Side-chain swaps in a minibinder against a Mor domain protein

The target is a Mor transcription activator domain-containing protein from Paenibacillaceae, or possibly one domain of it.

Target sequence: MELTEELIAEVNCEELPHPYRKMAELIGVAATLELAKHFGGTYEYMPKFDKAIGPARDRIICKEFDGTNYKDLARKYNLSETYIRSLTRPKEEGEQLEIEI

Starting binder sequence: MNPKEIVAIIAEYAKKHGKSKEEQARASAELMLEIAGGDAVDFFKLMMELQGEMAKQMGFNKEDMDITLDTGIEKIKAQ

The two are predicted to dock like this:
Amino acid sequence: MELTEELIAEVNCEELPHPYRKMAELIGVAATLELAKHFGGTYEYMPKFDKAIGPARDRIICKEFDGTNYKDLARKYNLSETYIRSLTRPKEEGEQLEIEI
Amino acid sequence: MNPKEIVAIIAEYAKKHGKSKEEQARASAELMLEIAGGDAVDFFKLMMELQGEMAKQMGFNKEDMDITLDTGIEKIKAQ
């Protein structure tokens, strides 16, 4: 995903994986994400950028969804249309997690 | 100077200033912060650039890298 002002504003510091959360508390989200973009996924210590910002990206997608723009969102965010449809579908109670409890 | 050469210097310093991996990780963070000129962004950049060689040359695992990170953050906050 591209590092934009919109993404930076959407990211909650508390949802970032270690070590990015601690970094962001000290240098801010913007600087942290720039480092993650450049160095993320190198060796096992630094999480991949796209994984780290996944929750924020998905919230942005949901805000941009207008009821029909599945293909445009899939192209913009480099995701499958299937994933966009799963992300934006109406919530169903007990679908797969709550039936057994 | 490349990551292999920098970590060789850090490893030599760390062995002088600590016997355990924990002590060596704290010593490494001190030297890395000095190399970074006390700057937090440059310290984190060094950690990311050096992590592979620190694992290879110094035997640092995730726990050792966490100690290095936390020590660096602690010292930056104390400035």

All structures and binding outcomes here are inferred by computation, and none has been measured.

We begin with p.Met65Leu, in the binder's fourth helix, where the methionine rests against target Tyr45. Does this mutant lose affinity? No, predicted affinity is about the same, and the starting design remains the running best. Leucine meets the same tyrosine, which suggests that either nonpolar side chain can cover the ring.

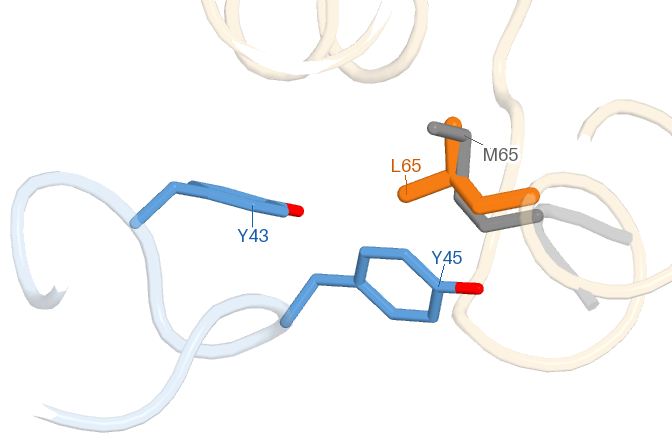
The p.Met65Leu swap beside target Tyr43 and Tyr45, with the old side chain gray, the new one orange and target residues blue. These views use one predicted model apiece and draw its polar contacts as dashes; the discussion ignores those that don't recur across predictions.

Further along that helix, binder Lys77 lies against target Leu26. Does the p.Lys77Phe mutant hold on more tightly? Seemingly not; its predicted grip loosens, and we keep lysine. No reliable bound structure emerges to explain why. Perhaps a flexible chain can settle beside this leucine where a rigid ring cannot.

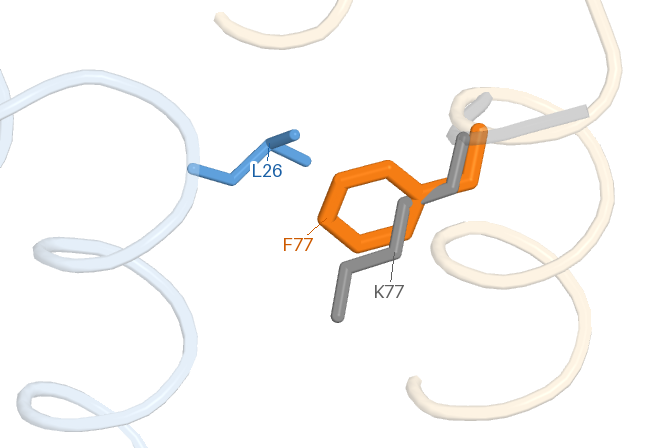
The p.Lys77Phe swap beside target Leu26.

In the binder's third helix, Phe44 touches target Met23, Leu26 and Ile27, while binder Met65 still meets target Tyr45. Will p.Phe44Leu with p.Met65Asn let the binder engage more strongly? No, far less strongly in the prediction, so the pair is dropped. The mutant cannot be placed on the target with confidence. A short, polar asparagine may cover the tyrosine poorly, but this mutant cannot separate the two effects.

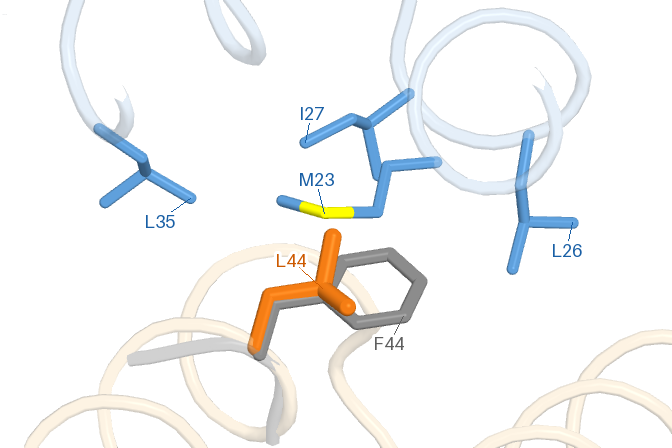
The p.Phe44Leu swap, overlaid on the earlier design's pose, with target Met23, Leu26, Ile27 and Leu35.

Now combine p.Lys45Ala, p.Lys62His and p.Met65Leu. Binder Lys45 leans on target Leu35 and Phe39, binder Lys62 on target Glu44, and the methionine on target Tyr45. Can you tell me whether this mutant gains or loses affinity? It gains predicted affinity, and all three swaps enter the running best.

The new Ala45 only grazes the lysine's former partners, His62 reaches both target Glu44 and Tyr45, and Leu65 stays on that tyrosine. Binder Ala55 also settles against target Tyr43. Removing a charge beside nonpolar residues may help, as may offering the tyrosine a histidine ring. The leucine made little difference alone, but we cannot credit any single swap.

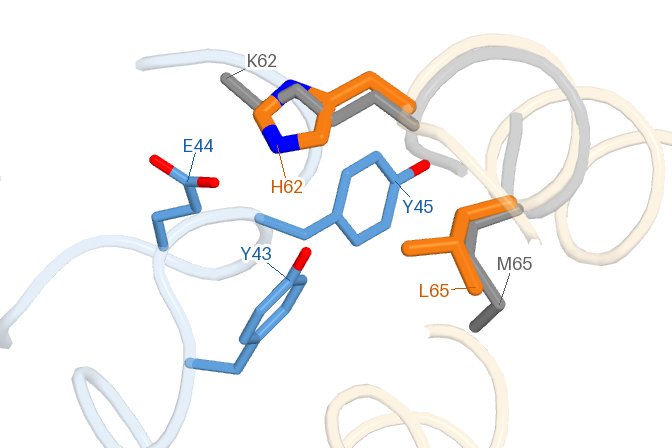
The p.Lys62His and p.Met65Leu swaps with target Tyr43, Glu44 and Tyr45.

Next, pair p.Phe44Leu with p.Glu49Gln. The binder's phenylalanine spans target Met23, Leu26 and Ile27, and its glutamate lies against target Phe39. Does this mutant lose affinity? No, it is predicted to gain affinity, and both swaps are carried forward.

Binder Leu44 keeps target Met23 and Ile27 but gives up Leu26. Binder Gln49 stays on target Phe39, and binder Asp66 picks up packing against target His18. A neutral amide may suit an aromatic neighbour better than a charge does, though neither swap is isolated. Leucine is evidently acceptable at 44 here, which turns suspicion for the earlier loss toward binder Asn65.

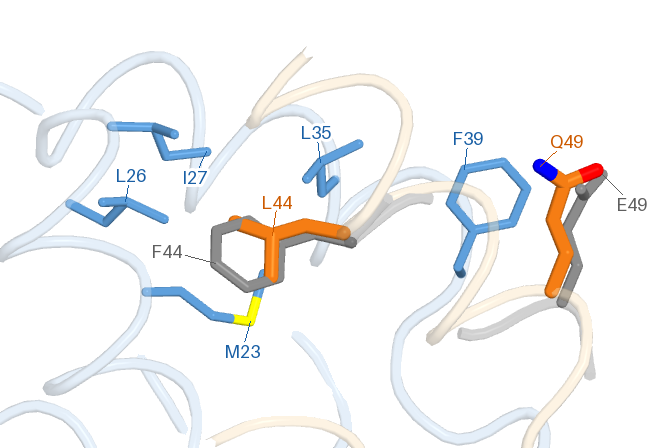
The p.Phe44Leu and p.Glu49Gln swaps with target Met23, Leu26, Ile27, Leu35 and Phe39.

Consider p.Ala40Leu, p.Leu44Ile and p.Asp66Phe. Binder Ala40 touches target Leu26, and binder Leu44 touches target Met23 and Ile27. The aspartate lies against target His18 and Tyr45 and hydrogen-bonds to both. Does this mutant hold on more tightly? Seemingly not; its computed grip loosens greatly, and the running best stands. With no dependable structure, we can only reason from chemistry: phenylalanine cannot make those hydrogen bonds, and the other swaps may crowd the third helix.

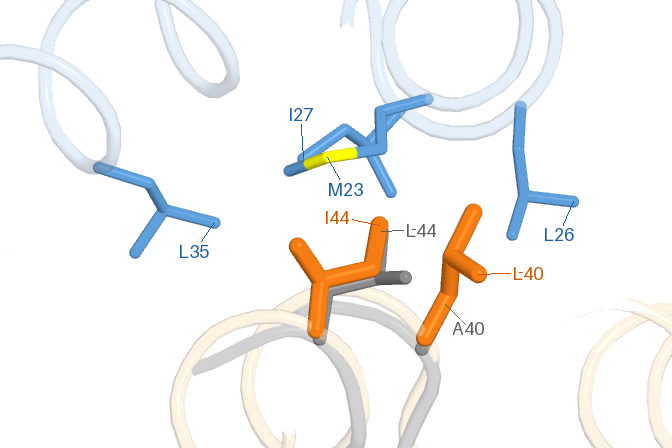
The p.Leu44Ile and p.Ala40Leu swaps, overlaid on the earlier design's pose, with target Met23, Leu26, Ile27 and Leu35.

Binder Arg26, in the second helix, has no lasting contact with the target. Will p.Arg26Lys let the binder engage more strongly? No, about as strongly by prediction, so arginine stays. Lysine finds no steady partner either, as we might expect when one long, positive side chain replaces another outside the interface.

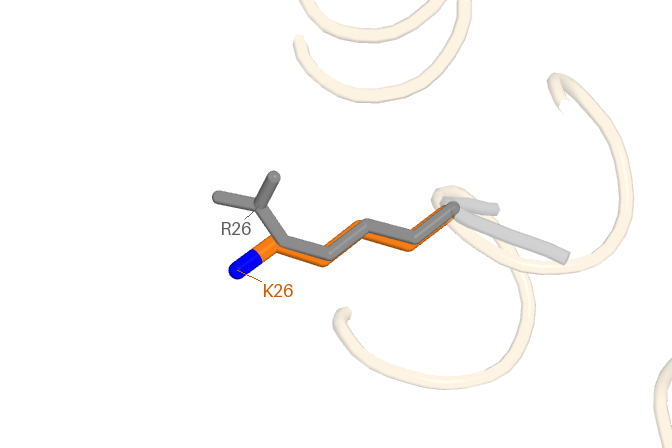
The p.Arg26Lys swap, with no target residue near enough to draw.

Back in the third helix, binder Met47 contacts target Met46. Would you say the p.Met47Phe mutant gains or loses affinity? It gains computed affinity and becomes the running best. The new ring lies against target Tyr45 instead. Meanwhile, binder Gln51 loses a hydrogen bond to target Thr42, and binder Asp66 loses its packing against target His18. This swap comes alone and so earns the credit, probably because contact between aromatic rings outweighs those losses.

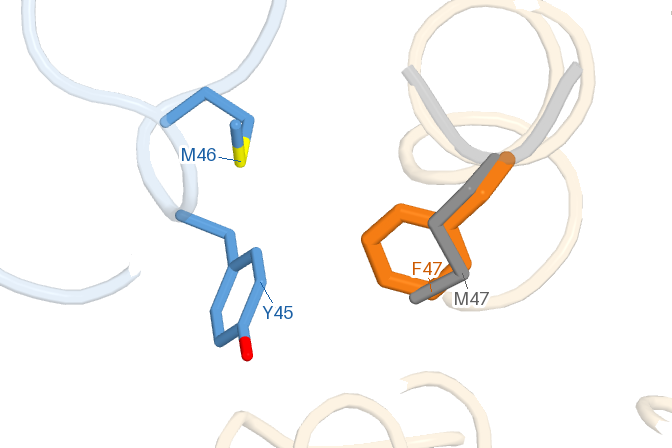
The p.Met47Phe swap with target Tyr45 and Met46.

Binder Ile73, in the fourth helix, sits against target Leu26. Does the p.Ile73Lys mutant lose affinity? Yes, a great deal of predicted affinity is lost, and we keep isoleucine. The bound arrangement becomes uncertain. A likely reason is that a nonpolar contact gives way to a charged group, which is costly to take out of water.

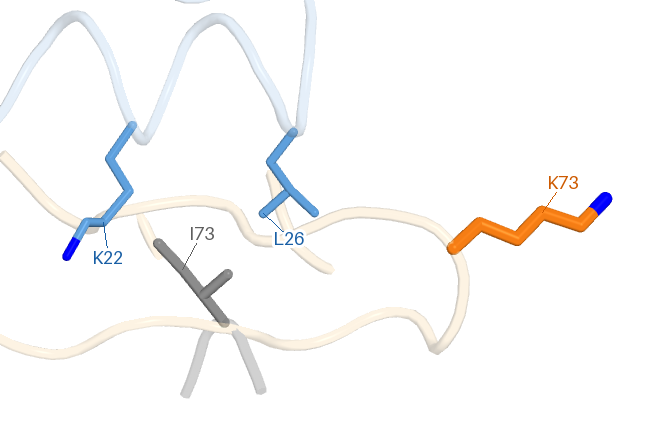
The p.Ile73Lys swap, overlaid on the earlier design's pose, with target Lys22 and Leu26.

Take p.Ala40Ile, p.Val41Leu and p.Asp66Asn together. The binder's alanine and valine touch target Leu26 and Ile27 respectively, and its aspartate hydrogen-bonds to target His18 and Tyr45. Does this mutant hold on more tightly? Seemingly not; its modelled grip is far looser, and none of the swaps is kept. We have no trustworthy new contacts to inspect. The larger side chains may not fit, and asparagine, although shaped like aspartate, lacks the charge and trades a hydrogen-bond acceptor for a donor.

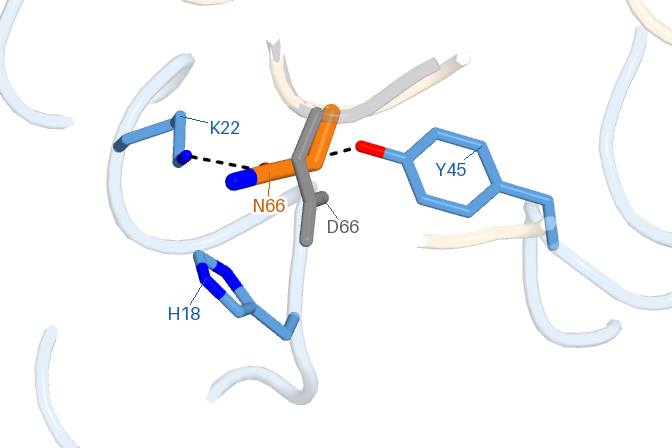
The p.Asp66Asn swap with target His18, Lys22 and Tyr45.

Binder Gln51 rests on target Tyr43 and Met46, while binder Asp66 bonds to target His18 and Tyr45. Will p.Gln51Lys with p.Asp66Trp let the binder engage more strongly? No, it is expected to engage far less strongly, and the running best is unchanged. No convincing complex is found. Tryptophan cannot accept hydrogen bonds as aspartate does, and lysine brings charge to a largely nonpolar spot, so either could be responsible.

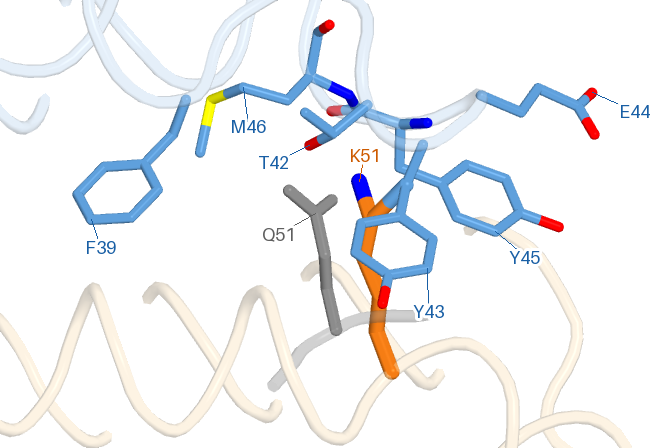
The p.Gln51Lys swap with target Phe39, Thr42, Tyr43, Glu44, Tyr45 and Met46.

Along the fourth helix, binder Leu65 meets target Tyr45, binder Leu69 meets target Pro19, and binder Asp70 forms a salt bridge with target Lys22. Does a mutant with p.Leu65Ile, p.Leu69Asn and p.Asp70Val gain or lose affinity? It loses heavily in the prediction and is set aside. Its position on the target is unresolved. Valine cannot form the salt bridge, and the other swaps alter shape or polarity at packing sites, so the damage may be shared.

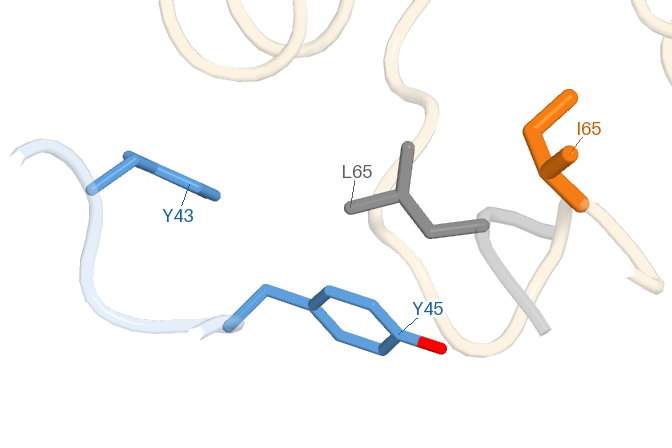
The p.Leu65Ile swap, overlaid on the earlier design's pose, with target Tyr43 and Tyr45.

Now try p.His62Arg, p.Asp70Glu and p.Ile76Glu. The binder's histidine touches target Glu44 and Tyr45, its aspartate pairs with target Lys22, and its isoleucine contacts target Leu26. Does this mutant lose affinity? Yes, predicted affinity falls steeply, and we keep the running best. The structure is too uncertain to read. A charge beside the target's leucine is a plausible cause, though the longer side chains at binder positions 62 and 70 could also fit badly.

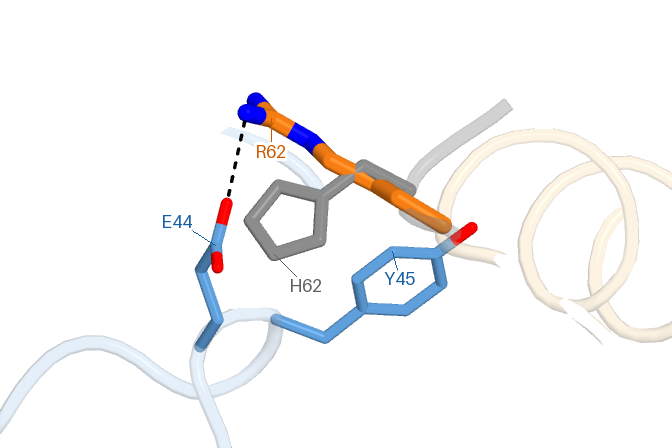
The p.His62Arg swap with target Glu44 and Tyr45.

Suppose we make p.Leu44Phe, p.His62Lys and p.Glu63Lys. Binder Leu44 touches target Met23 and Ile27, binder His62 touches target Glu44 and Tyr45, and binder Glu63 has no steady partner on the target. Does this mutant hold on more tightly? Seemingly not; its predicted grip loosens sharply, and the swaps are discarded.

Binder Phe44 adds target Leu26 to its contacts, but binder Ala40 loses that same residue. Binder Lys62 keeps only target Tyr45, and binder Lys63 finds no lasting contact. Undoing two earlier swaps and adding positive charge may both matter, but these modest contact changes do not explain so large a loss.

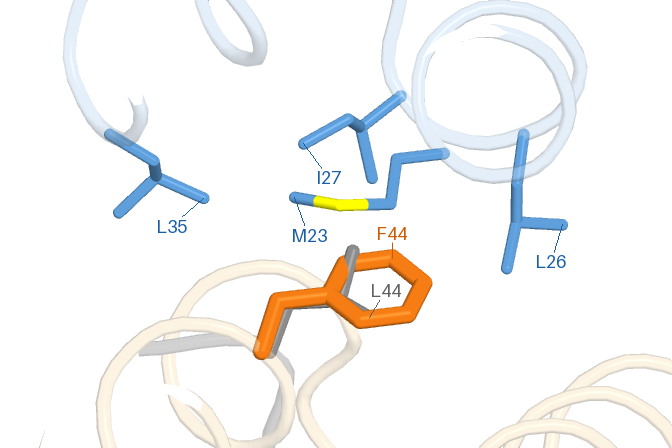
The p.Leu44Phe swap with target Met23, Leu26, Ile27 and Leu35.

Return to binder Gln51, lying against target Tyr43 and Met46. Will p.Gln51Ser let the binder engage more strongly? Yes, more strongly by prediction, and serine joins the running best. It only brushes those two residues, while binder Phe47 gains contact with target Met46 and binder Leu69 leaves target Pro19. The smaller side chain may give the phenylalanine, one helical turn away, room to settle.

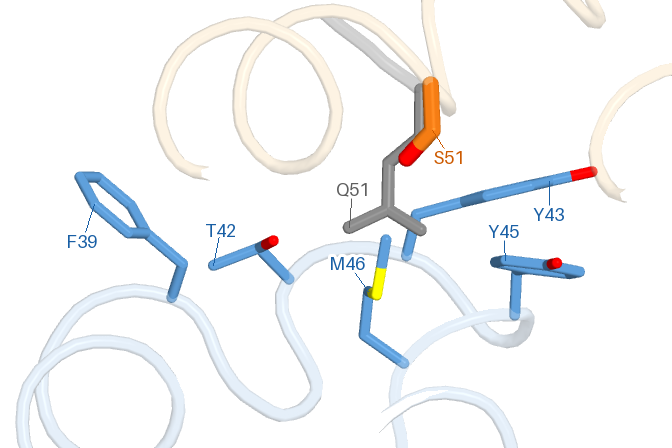
The p.Gln51Ser swap with target Phe39, Thr42, Tyr43, Tyr45 and Met46.

Consider p.Ala40Tyr, p.Gly52Arg and p.Asp66Asn. The binder's alanine meets target Leu26, its glycine skims target Tyr43, and its aspartate hydrogen-bonds to target His18 and Tyr45. Can you tell me whether this mutant gains or loses affinity? It loses a great deal of predicted affinity and is not kept. No reliable binding arrangement emerges. Large side chains replacing tiny ones may push the third helix away, and losing the aspartate may add to the cost.

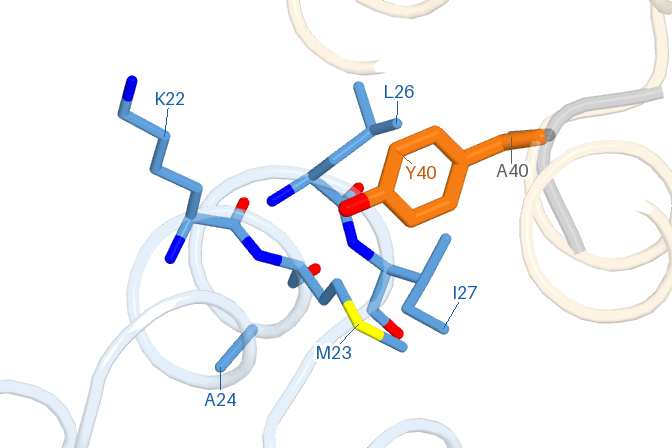
The p.Ala40Tyr swap, overlaid on the earlier design's pose, with target Lys22, Met23, Ala24, Leu26 and Ile27.

The best design overall carries p.Phe44Leu, p.Lys45Ala, p.Met47Phe, p.Glu49Gln, p.Gln51Ser, p.Lys62His and p.Met65Leu. It is predicted to bind far better than the start, and its interface is modelled with confidence.

Final binder sequence: MNPKEIVAIIAEYAKKHGKSKEEQARASAELMLEIAGGDAVDFLALFMQLSGEMAKQMGFNHEDLDITLDTGIEKIKAQ

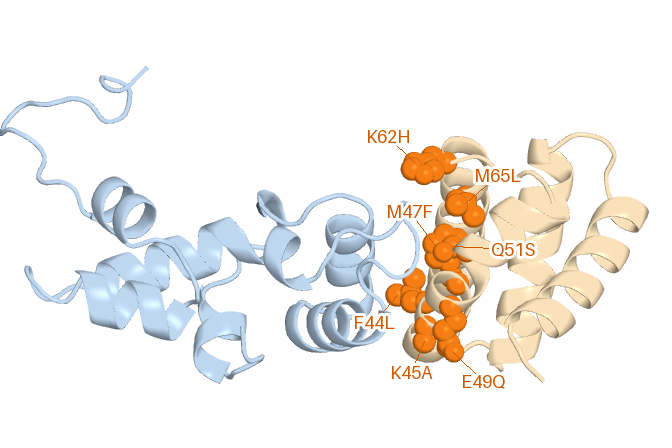
The whole final complex, with the target pale blue, the binder pale orange and side chains that differ from the start as orange spheres.

So what does this target want? The predictions favor nonpolar cover for its helical surface. Binder Ala40, Val41 and Leu44 cover target Met23, Leu26 and Ile27, while binder Ile73, Ile76 and the flexible Lys77 gather around target Leu26. Binder Met48, never swapped, reaches target Tyr20, Met23, Leu35, Phe39 and Met46, with the binder's small Ala45 and neutral Gln49 nearby.

On the target's loops, they favor surrounding Tyr45 with rings and nonpolar chains, supplied by binder Phe47, His62 and Leu65, with the binder's small Ser51 and Ala55 near target Tyr43. Two binder aspartates provide polar anchors: Asp66 hydrogen-bonds to target His18 and Tyr45, and Asp70 pairs with target Lys22.

The single swaps give the clearest advice: the predictions favor phenylalanine at binder position 47 and serine at 51, and disfavor lysine at 73 and phenylalanine at 77. They also argue against enlarging binder Ala40, replacing either aspartate, or putting polar residues at 65 or 76, although those warnings rest on mutants with several swaps at once.